Engineer: The target is a helix-turn-helix domain-containing protein from Planctomycetota: MNAWKRWLMQNNADNKLLLNVREAAGLLGISRSFLYELTAKPDFPVPPIQIGAKIMFNKRKWLKWIEMDCPKTREKFEQLQKVGK

The starting binder is an antibody Fv: VH: EVQLQESGPSLVKPSQTLSLTCSVTGDSITEGFYSWIRKFPGNKLEYMGYIDSEGETDYHPSLKSRISITRDTSKNQYYLQLNSVTTEDTATYYCASLRNLVWGAGTTVTVSS VL: DIVLTQSPATLSVTPGDSVSLSCRASQSILGALHWYQQKSHESPRLLIKYAEKRESGIPSRFSGSGSGTDFTLSINSVETEDFGMYFCQQDYRDLKTFGGGTKLEIK

Predicted complex (target, then binder):
């Protein structure tokens, strides 16, 4: 079982609904600073959620976005989800 | 505009602790990632670690046992402590914003008896 | 660690020449690469962020390109103020690493 699948099982079992920046970047294997750059784009597929001074991400959408091979735009991500229904 | 300025001693004796201060203007240190970077004689750059917007730190593995990065948000300053220094720690030390990609002027620290 | 290899180590040119500096990563870093200029006794100055985004105030003769493992900094018509050291830095992992530098010097 690879690290990605292990993380998935742990997080699903914990009923966690949001990811912080460290967790979201870790799932992509990238730096937090690079994650901030990527997610600052207005059309980034999984918009950040502002909670106080922190940004977080919807876990289900983040995992789905990765599962669909990280489409570059929100429009394409939404189109792929409709087709996958 | 973000500006960073290092301050501290220019000479430290072996086995002592190197302590540096970075004063930040033009941005709050709670709004980004702030780091320490050093340049050795011979122009090699080494990233030492950072403190993030929440005050959490991450350190270069080779330094993890003797480095500490802390902050004082009321002064908008962050600090480097490097314990048990040797002559191999002689370098120019920079503070830097990882989000704005802006560096301080640098301060040269010599470790010598 | 992600190793960045810069080449050439030294580049001797006459003002007015156009040059290219190479930075090659030991693994894909997508576009997470920055270019800095450093002159003697000065702090590094950001030129290009995220492979191709020229920083505000940087002359248009500087440009960056590449993604994945191979990156290039280009200087079109080198000016006397451009001589100095050039470093690349990856921002793909939290453990940042730097290239060994390219010295741009007058022929």
């Amino acid at each position: 079982m690879n690290a990605w699948k292990r993380w998935l099982m742990q997080n699903n079992a914990d009923n966690k609904l949001l990811l912080n920046v460290r967790e979201a970047a870790g799932l992509l294997g990238i730096s937090r600073s690079f994650l901030y750059e990527l997610t600052a784009k207005p059309d980034f597929p999984v918009p950040p959620i502002q909670i106080g001074a922190k940004i977080m991400f919807n876990k289900r959408k983040w995992l789905k976005w990765i599962e669909m091979d990280c489409p570059k735009t929100r429009e394409k991500f939404e189109q792929l989800q409709k087709v996958g229904k | 505009e973000v500006q960073l300025q290092e301050s501290g001693p220019s000479l430290v004796k072996p086995s002592q602790t190197l302590s540096l201060t970075c004063s930040v203007t033009g941005d709050s240190i709670t709004e980004g990632f702030y780091s320490w970077i050093r340049k050795f004689p011979g122009n090699k750059l080494e990233y030492m670690g950072y403190i993030d917007s929440e005050g959490e730190t991450d350190y270069h593995p080779s330094l993890k046992s003797r480095i500490s990065i802390t902050r004082d948000t009321s002064k908008n300053q962050y600090y480097l402590q490097l314990n048990s220094v040797t002559t191999e720690d002689t370098a120019t030390y920079y503070c830097a914003s990882l989000r704005n990609l802006v560096w301080g002027a640098g301060t040269t620290v010599t470790v010598s008896s | 660690d992600i190793v960045l290899t810069q080449s050439p180590a030294t580049l001797s040119v006459t003002p007015g020449d156009s040059v290219s500096l190479s930075c090659r990563a030991s693994q894909s870093i997508l576009g997470a690469l920055h270019w800095y200029q450093q002159k003697s006794h000065e702090s590094p100055r950001l030129l290009i962020k995220y492979a191709e985004k020229r920083e505000s105030g940087i002359p248009s003769r500087f440009s960056g390109s590449g993604s994945g493992t191979d990156f290039t900094l280009s200087i079109n018509s080198v000016e006397t103020e451009d001589f100095g050291m050039y470093f690349c830095q990856q921002d793909y992992r939290d453990l940042k690493t730097f290239g060994g530098g390219t010295k741009l010097e007058i022929k």

Where do they meet?

Analyst: The site centers on a target loop, Gly29 to Ser31, and the helix after it, which presents Arg32, Ser33, Phe34, Tyr36 and Glu37. Arg22 and Lys54 lie nearby. Binder residues carry H: or L: for the heavy or light chain, target residues have no prefix, and numbering is sequential along each chain. The structures and effects on binding are all computational judgments, not measurements.

Engineer: What does L:Tyr92Phe do in CDR-L3?

Analyst: It ranks about the same, so the starting design remains the baseline, the best design so far. Both rings lie against Ile30 and Phe34, and the backbone hydrogen bond with Ser31 persists. The hydroxyl appears dispensable.

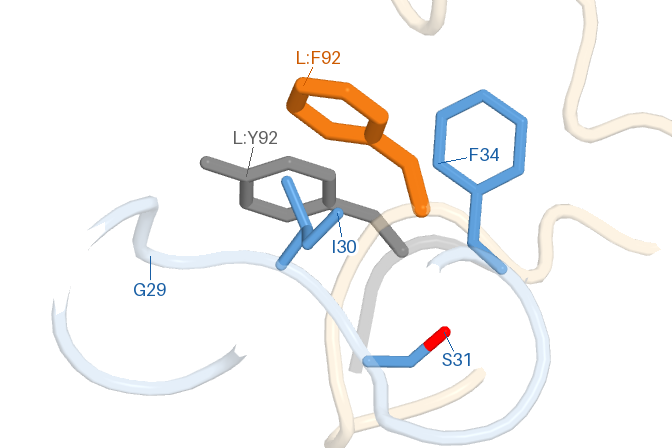
L:Tyr92Phe is shown with the old side chain gray, the new one orange, and target Gly29, Ile30, Ser31 and Phe34 blue. The close-ups each come from a single predicted structure, whose polar contacts are dashed; the text goes by what most predictions agree on, which may be fewer bonds.

Engineer: And L:Leu30Tyr in CDR-L1?

Analyst: It is predicted to impair binding. The leucine rests on Phe34, while the tyrosine cannot be placed reliably. A larger, more polar ring may fit this hydrophobic contact less well.

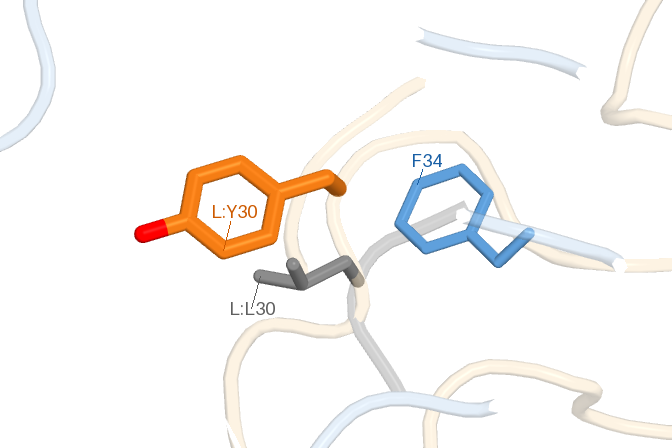
L:Leu30Tyr is shown beside target Phe34.

Engineer: What about H:Tyr50Asn, L:Gly31Val, L:Tyr92Ser and L:Asp94Phe together?

Analyst: That variant ranks lower. In the baseline, H:Tyr50 hydrogen-bonds to Arg32, L:Asp94 forms a salt bridge with it, L:Tyr92 covers Ile30 and Phe34, and L:Gly31 grazes Phe34. The new arrangement is uncertain. Losing a ring and two arginine partners could hurt, but no single substitution can be blamed.

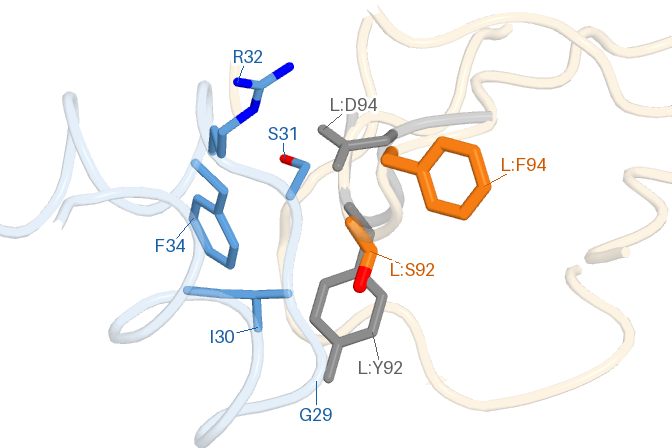
L:Tyr92Ser and L:Asp94Phe appear with target Gly29 to Arg32 and Phe34.

Engineer: How do H:Phe33Ile, H:Arg99Lys, H:Asn100Asp and L:Arg93Lys fare?

Analyst: Predicted binding is essentially unchanged, and the baseline stays. In CDR-H1, the isoleucine keeps the phenylalanine's contact with Arg32 but gives up Tyr36. Neither CDR-H3 position, H:99 or H:100, steadily engages the target before or after. L:Lys93 donates a hydrogen bond to the Gly29 backbone, as the arginine does.

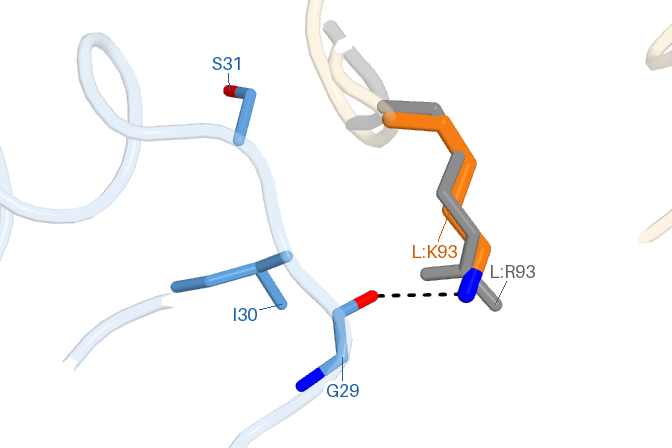
L:Arg93Lys is drawn with target Gly29, Ile30 and Ser31.

Engineer: What happens with L:Asp91Arg?

Analyst: It is predicted to destabilize the complex. This CDR-L3 aspartate hydrogen-bonds to Ser33 and, through its backbone, to Ser31. The arginine has no dependable modelled position. A long, positive side chain probably suits these close polar contacts poorly.

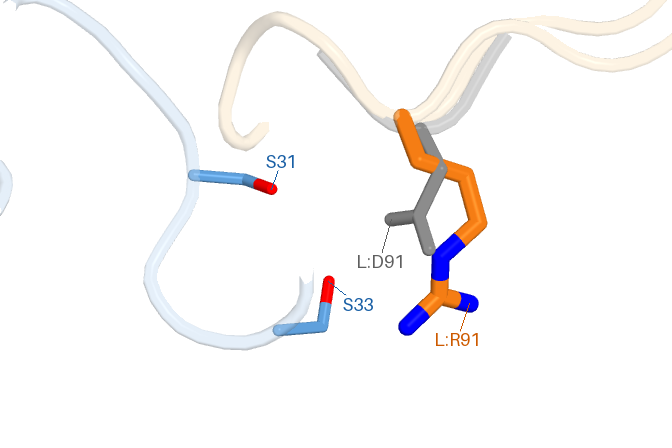
L:Asp91Arg is laid onto the baseline pose beside target Ser31 and Ser33.

Engineer: And H:Phe33Ile, H:Glu54Asp, H:Arg99Lys and L:Asp94Glu?

Analyst: This variant is a better predicted binder, and all four substitutions enter the baseline. H:Asp54 in CDR-H2 keeps the salt bridge to Lys54 but loses the packing against it. L:Glu94 preserves the aspartate's contacts, resting on Ser31 and engaging both the charge and the backbone of Arg32. H:Ile33 again holds only Arg32, and H:Lys99 has no steady partner. Elsewhere, H:Glu56 reaches Arg22 and L:Asp91 adds a hydrogen bond to Ser31, while L:Lys96 loses its bond to Ser33.

Because H:Phe33Ile and H:Arg99Lys also occur in the earlier neutral combination, the resized acids are the likelier cause, though neither is isolated.

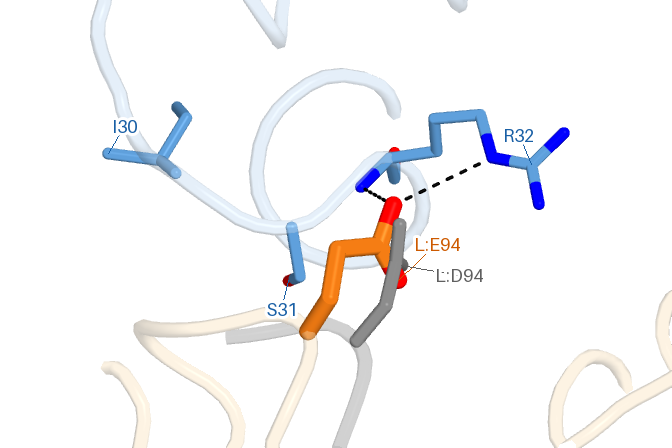
L:Asp94Glu is shown with target Ile30, Ser31 and Arg32.

Engineer: What comes of H:Leu98Gln, L:Leu30Phe, L:Tyr50Arg and L:Arg93Tyr?

Analyst: They rank lower than the new baseline. There, L:Leu30 and L:Tyr50 both lean on Phe34, L:Arg93 bonds to the Gly29 backbone, and H:Leu98 only brushes Ser33. The replacements' contacts are unresolved, so disturbed packing around Phe34 is just one possible explanation.

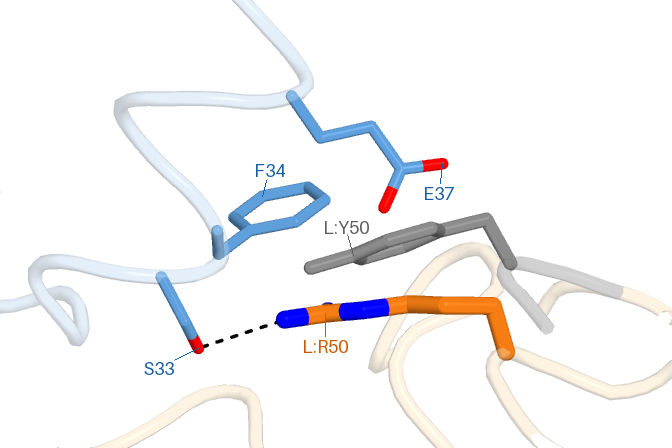
L:Tyr50Arg appears with target Ser33, Phe34 and Glu37.

Engineer: How about H:Asp52Tyr, L:Tyr92Met, L:Glu94Lys and L:Lys96Asn?

Analyst: The result is a far poorer predicted binder. H:Asp52 normally pairs with Arg22 and Arg32, and L:Glu94 with Arg32. One acid is removed and the other's charge reversed, which plausibly matters, but the ring over Ile30 and Phe34 goes too. L:Lys96 has only marginal contacts to lose. No trustworthy geometry emerges for the variant.

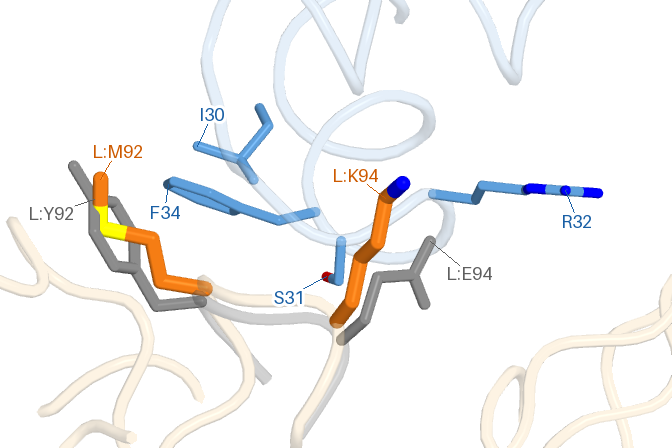
L:Tyr92Met and L:Glu94Lys are drawn with target Ile30, Ser31, Arg32 and Phe34.

Engineer: What does L:Tyr50Arg do alone?

Analyst: It is predicted to impair binding severely. This CDR-L2 tyrosine lies against Phe34 and Glu37 and hydrogen-bonds to the Ser33 backbone. Arginine could in principle pair with Glu37, but it finds no convincing placement. Charge apparently cannot replace what the tyrosine supplies.

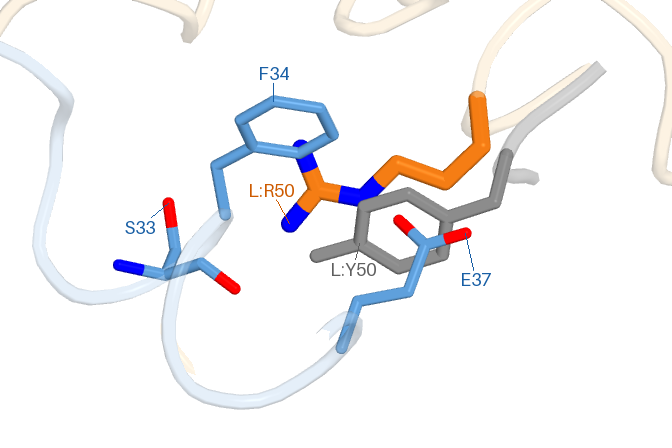
L:Tyr50Arg is shown beside target Ser33, Phe34 and Glu37.

Engineer: And H:Glu31Ser in CDR-H1?

Analyst: It ranks level with the baseline and is not kept. Neither residue contacts the target consistently. The H:Glu56 contact with Arg22 and the added L:Asp91 bond to Ser31 disappear, suggesting that they contribute little.

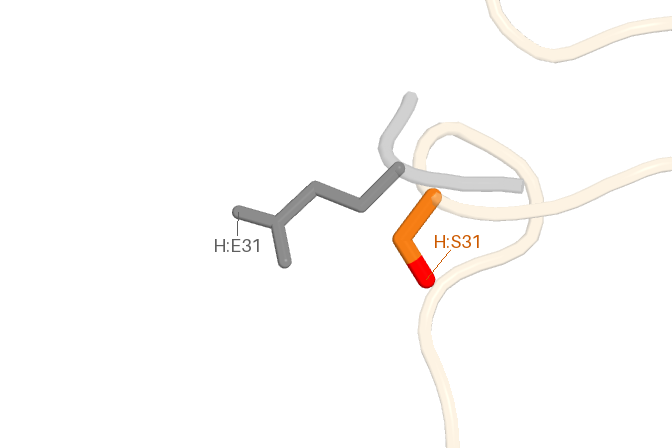
H:Glu31Ser is shown with no target residue close enough to draw.

Engineer: What about H:Lys99Tyr in CDR-H3?

Analyst: It is predicted to stabilize the complex and joins the baseline. Where the lysine has no steady partner, the tyrosine settles against Ser33 and Tyr36, so the gain probably comes from a ring covering more of the helix. Meanwhile, H:Asp54 switches its salt bridge from Lys54 to Arg22, and H:Tyr50 lets go of Arg32.

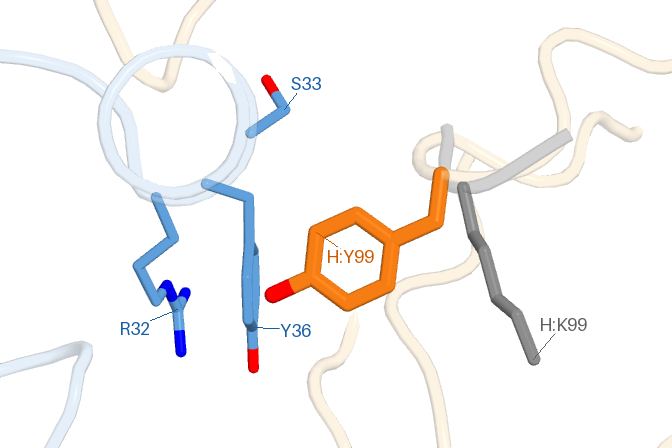
H:Lys99Tyr appears with target Arg32, Ser33 and Tyr36.

Engineer: How does L:Tyr50Phe with L:Glu94Thr compare?

Analyst: It ranks far lower. Phenylalanine lacks the hydroxyl for bonding to the Ser33 backbone, and threonine cannot form the salt bridge with Arg32. Either loss could be responsible, and the modelled structure is too uncertain to separate them.

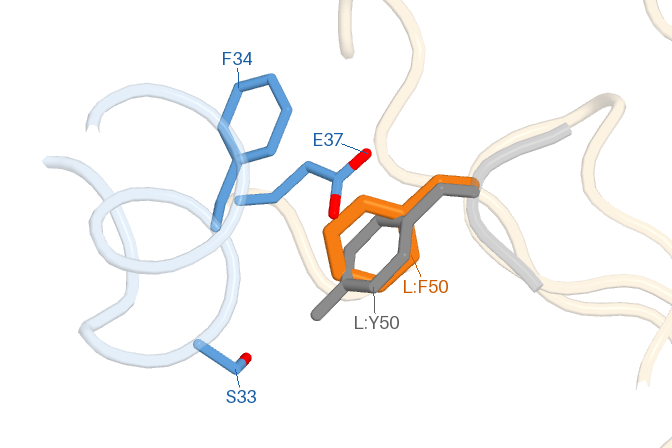
L:Tyr50Phe is drawn with target Ser33, Phe34 and Glu37.

Engineer: And H:Tyr99Leu with L:Lys96Leu?

Analyst: The pair is predicted to destabilize the complex greatly. It removes the ring on Ser33 and Tyr36, along with a lysine that skims Ser31 and Ser33, and neither leucine is placed with confidence. Earlier baselines manage without that ring, so L:Lys96 may matter more than its faint contacts suggest.

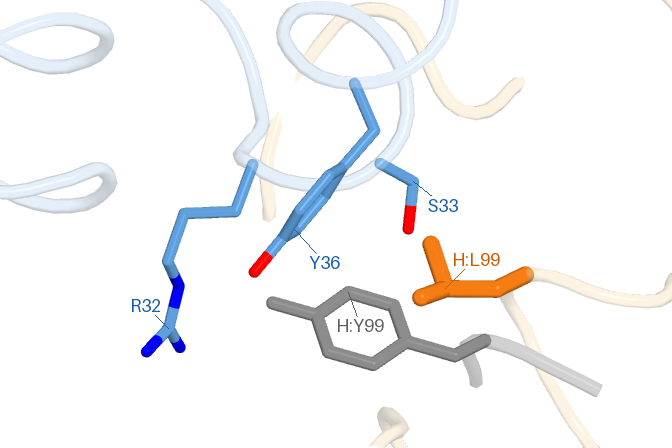
H:Tyr99Leu is shown with target Arg32, Ser33 and Tyr36.

Engineer: What follows from H:Ile33Tyr, H:Asp52Pro, H:Asp54Tyr and H:Tyr99Gly?

Analyst: They make a much poorer predicted binder. The two CDR-H2 acids that between them pair with Arg22 and Arg32 vanish, as do the isoleucine on Arg32 and the CDR-H3 ring. Proline and glycine might also reshape the loops, but the new contacts are unknown.

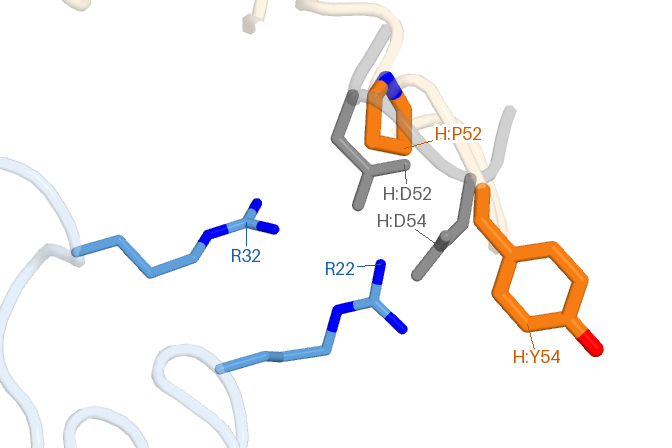
H:Asp52Pro and H:Asp54Tyr are laid onto the baseline pose near target Arg22 and Arg32.

Engineer: How about H:Ile33Val with L:Glu94Met?

Analyst: That is predicted to impair binding sharply. Both original residues contact Arg32, and neither replacement has a clear position. Methionine is about as long as glutamate but uncharged, so the missing salt bridge is a reasonable suspect, although the shorter valine may contribute.

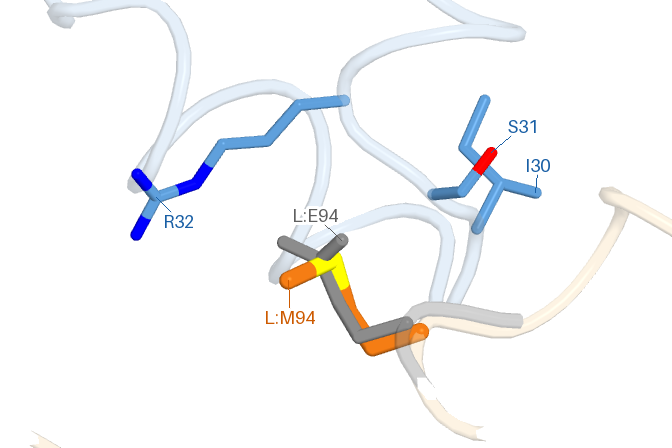
L:Glu94Met appears beside target Ile30, Ser31 and Arg32.

Engineer: What does H:Ser53Asp do in CDR-H2?

Analyst: It leaves the ranking about even, and the baseline stands. The serine has no stable contact, and the aspartate only just reaches Arg32 and Lys54. L:Glu94 regains a bond to the Arg32 backbone that this baseline lacks. Simply adding negative charge near basic residues seems insufficient.

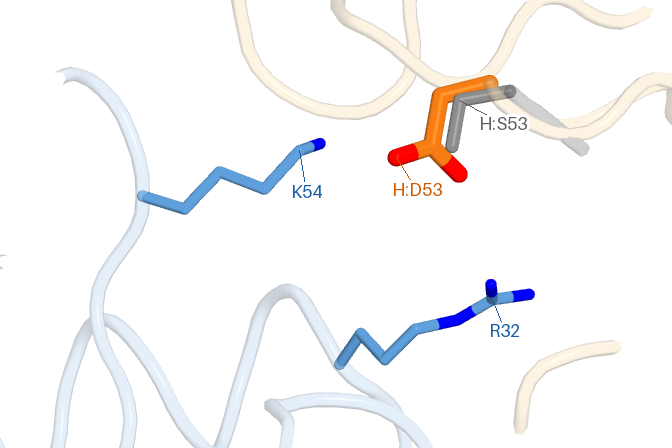
H:Ser53Asp is drawn with target Arg32 and Lys54.

Engineer: And H:Ile33Asp with L:Glu94Arg?

Analyst: This variant ranks much lower. It trades hydrophobic packing on Arg32 for a charged group and turns an acidic partner of Arg32 positive. Repulsion is plausible, though there is no reliable structure to confirm it.

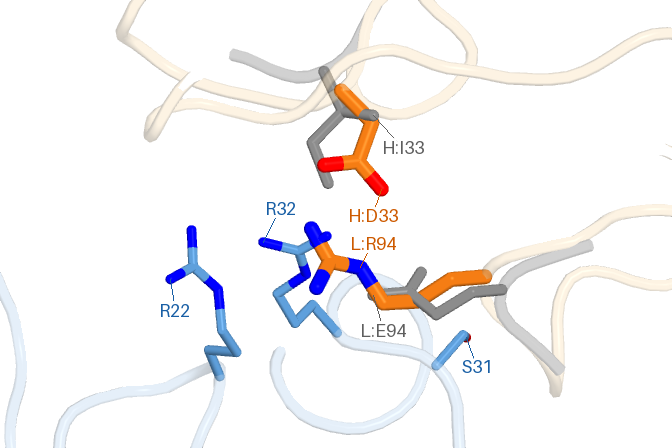
L:Glu94Arg and H:Ile33Asp are laid onto the baseline pose with target Arg22, Ser31 and Arg32.

Engineer: What about H:Leu98Val with L:Arg93Lys?

Analyst: The pair is predicted to improve binding greatly and becomes the baseline. H:Val98 lightly touches Ser33, where the leucine has no steady contact. L:Lys93 hydrogen-bonds to the Gly29 backbone, whereas the arginine by now only grazes Gly29 and Ser31. L:Glu94 also recovers its bond to the Arg32 backbone. These modest changes do not readily explain so large a gain, since both bonds also appear in neutral variants, and neither substitution can take sole credit.

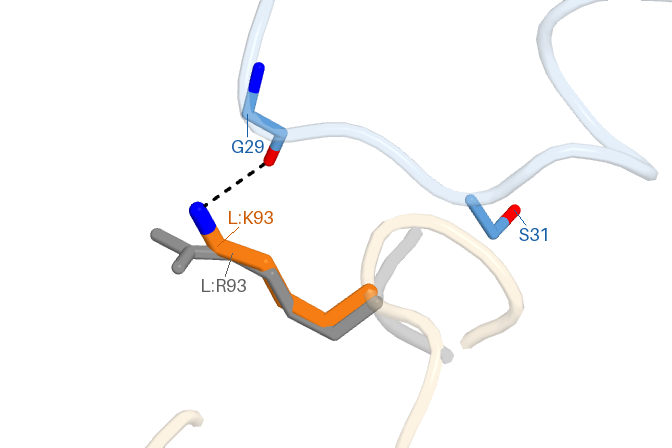
L:Arg93Lys is shown beside target Gly29 and Ser31.

Engineer: Which design is best overall?

Analyst: That one, a far better predicted binder than the start, with a confidently modelled interface. It carries H:Phe33Ile, H:Glu54Asp, H:Leu98Val, H:Arg99Tyr, L:Arg93Lys and L:Asp94Glu.

Its sequence is: VH: EVQLQESGPSLVKPSQTLSLTCSVTGDSITEGIYSWIRKFPGNKLEYMGYIDSDGETDYHPSLKSRISITRDTSKNQYYLQLNSVTTEDTATYYCASVYNLVWGAGTTVTVSS VL: DIVLTQSPATLSVTPGDSVSLSCRASQSILGALHWYQQKSHESPRLLIKYAEKRESGIPSRFSGSGSGTDFTLSINSVETEDFGMYFCQQDYKELKTFGGGTKLEIK

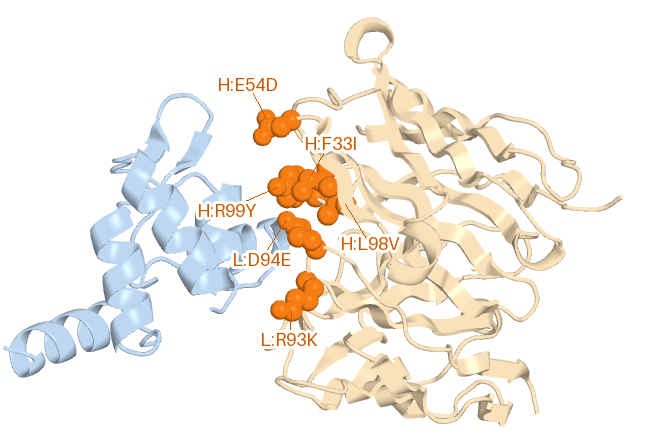
The final complex shows the target in pale blue and the binder in pale orange, with side chains that differ from the start as orange spheres.

Engineer: So what does this target want from a binder?

Analyst: The predictions favor well-placed acids facing its basic residues: H:Asp52 and L:Glu94 at Arg32, and H:Asp52 and H:Asp54 at Arg22. H:Glu31 pairs with Lys54 in the final model, though serine is tolerated there earlier, and L:Lys53 complements Glu37.

Along the helix, they favor hydrophobic and aromatic packing. L:Leu30, L:Ala32, L:Tyr50 and a tyrosine or phenylalanine at L:92 surround Phe34, H:Ile33 meets Arg32, and H:Tyr99 covers Arg32, Ser33 and Tyr36. Hydrogen bonds complete the fit, from L:Asp91 to both serines and from L:Lys93, favored together with H:Val98, to Gly29.

Single substitutions argue against arginine at L:50 or L:91 and tyrosine at L:30. The predictions also disfavor giving up the acid at L:94 or H:52, or the lysine at L:96, although that evidence comes only from combined substitutions.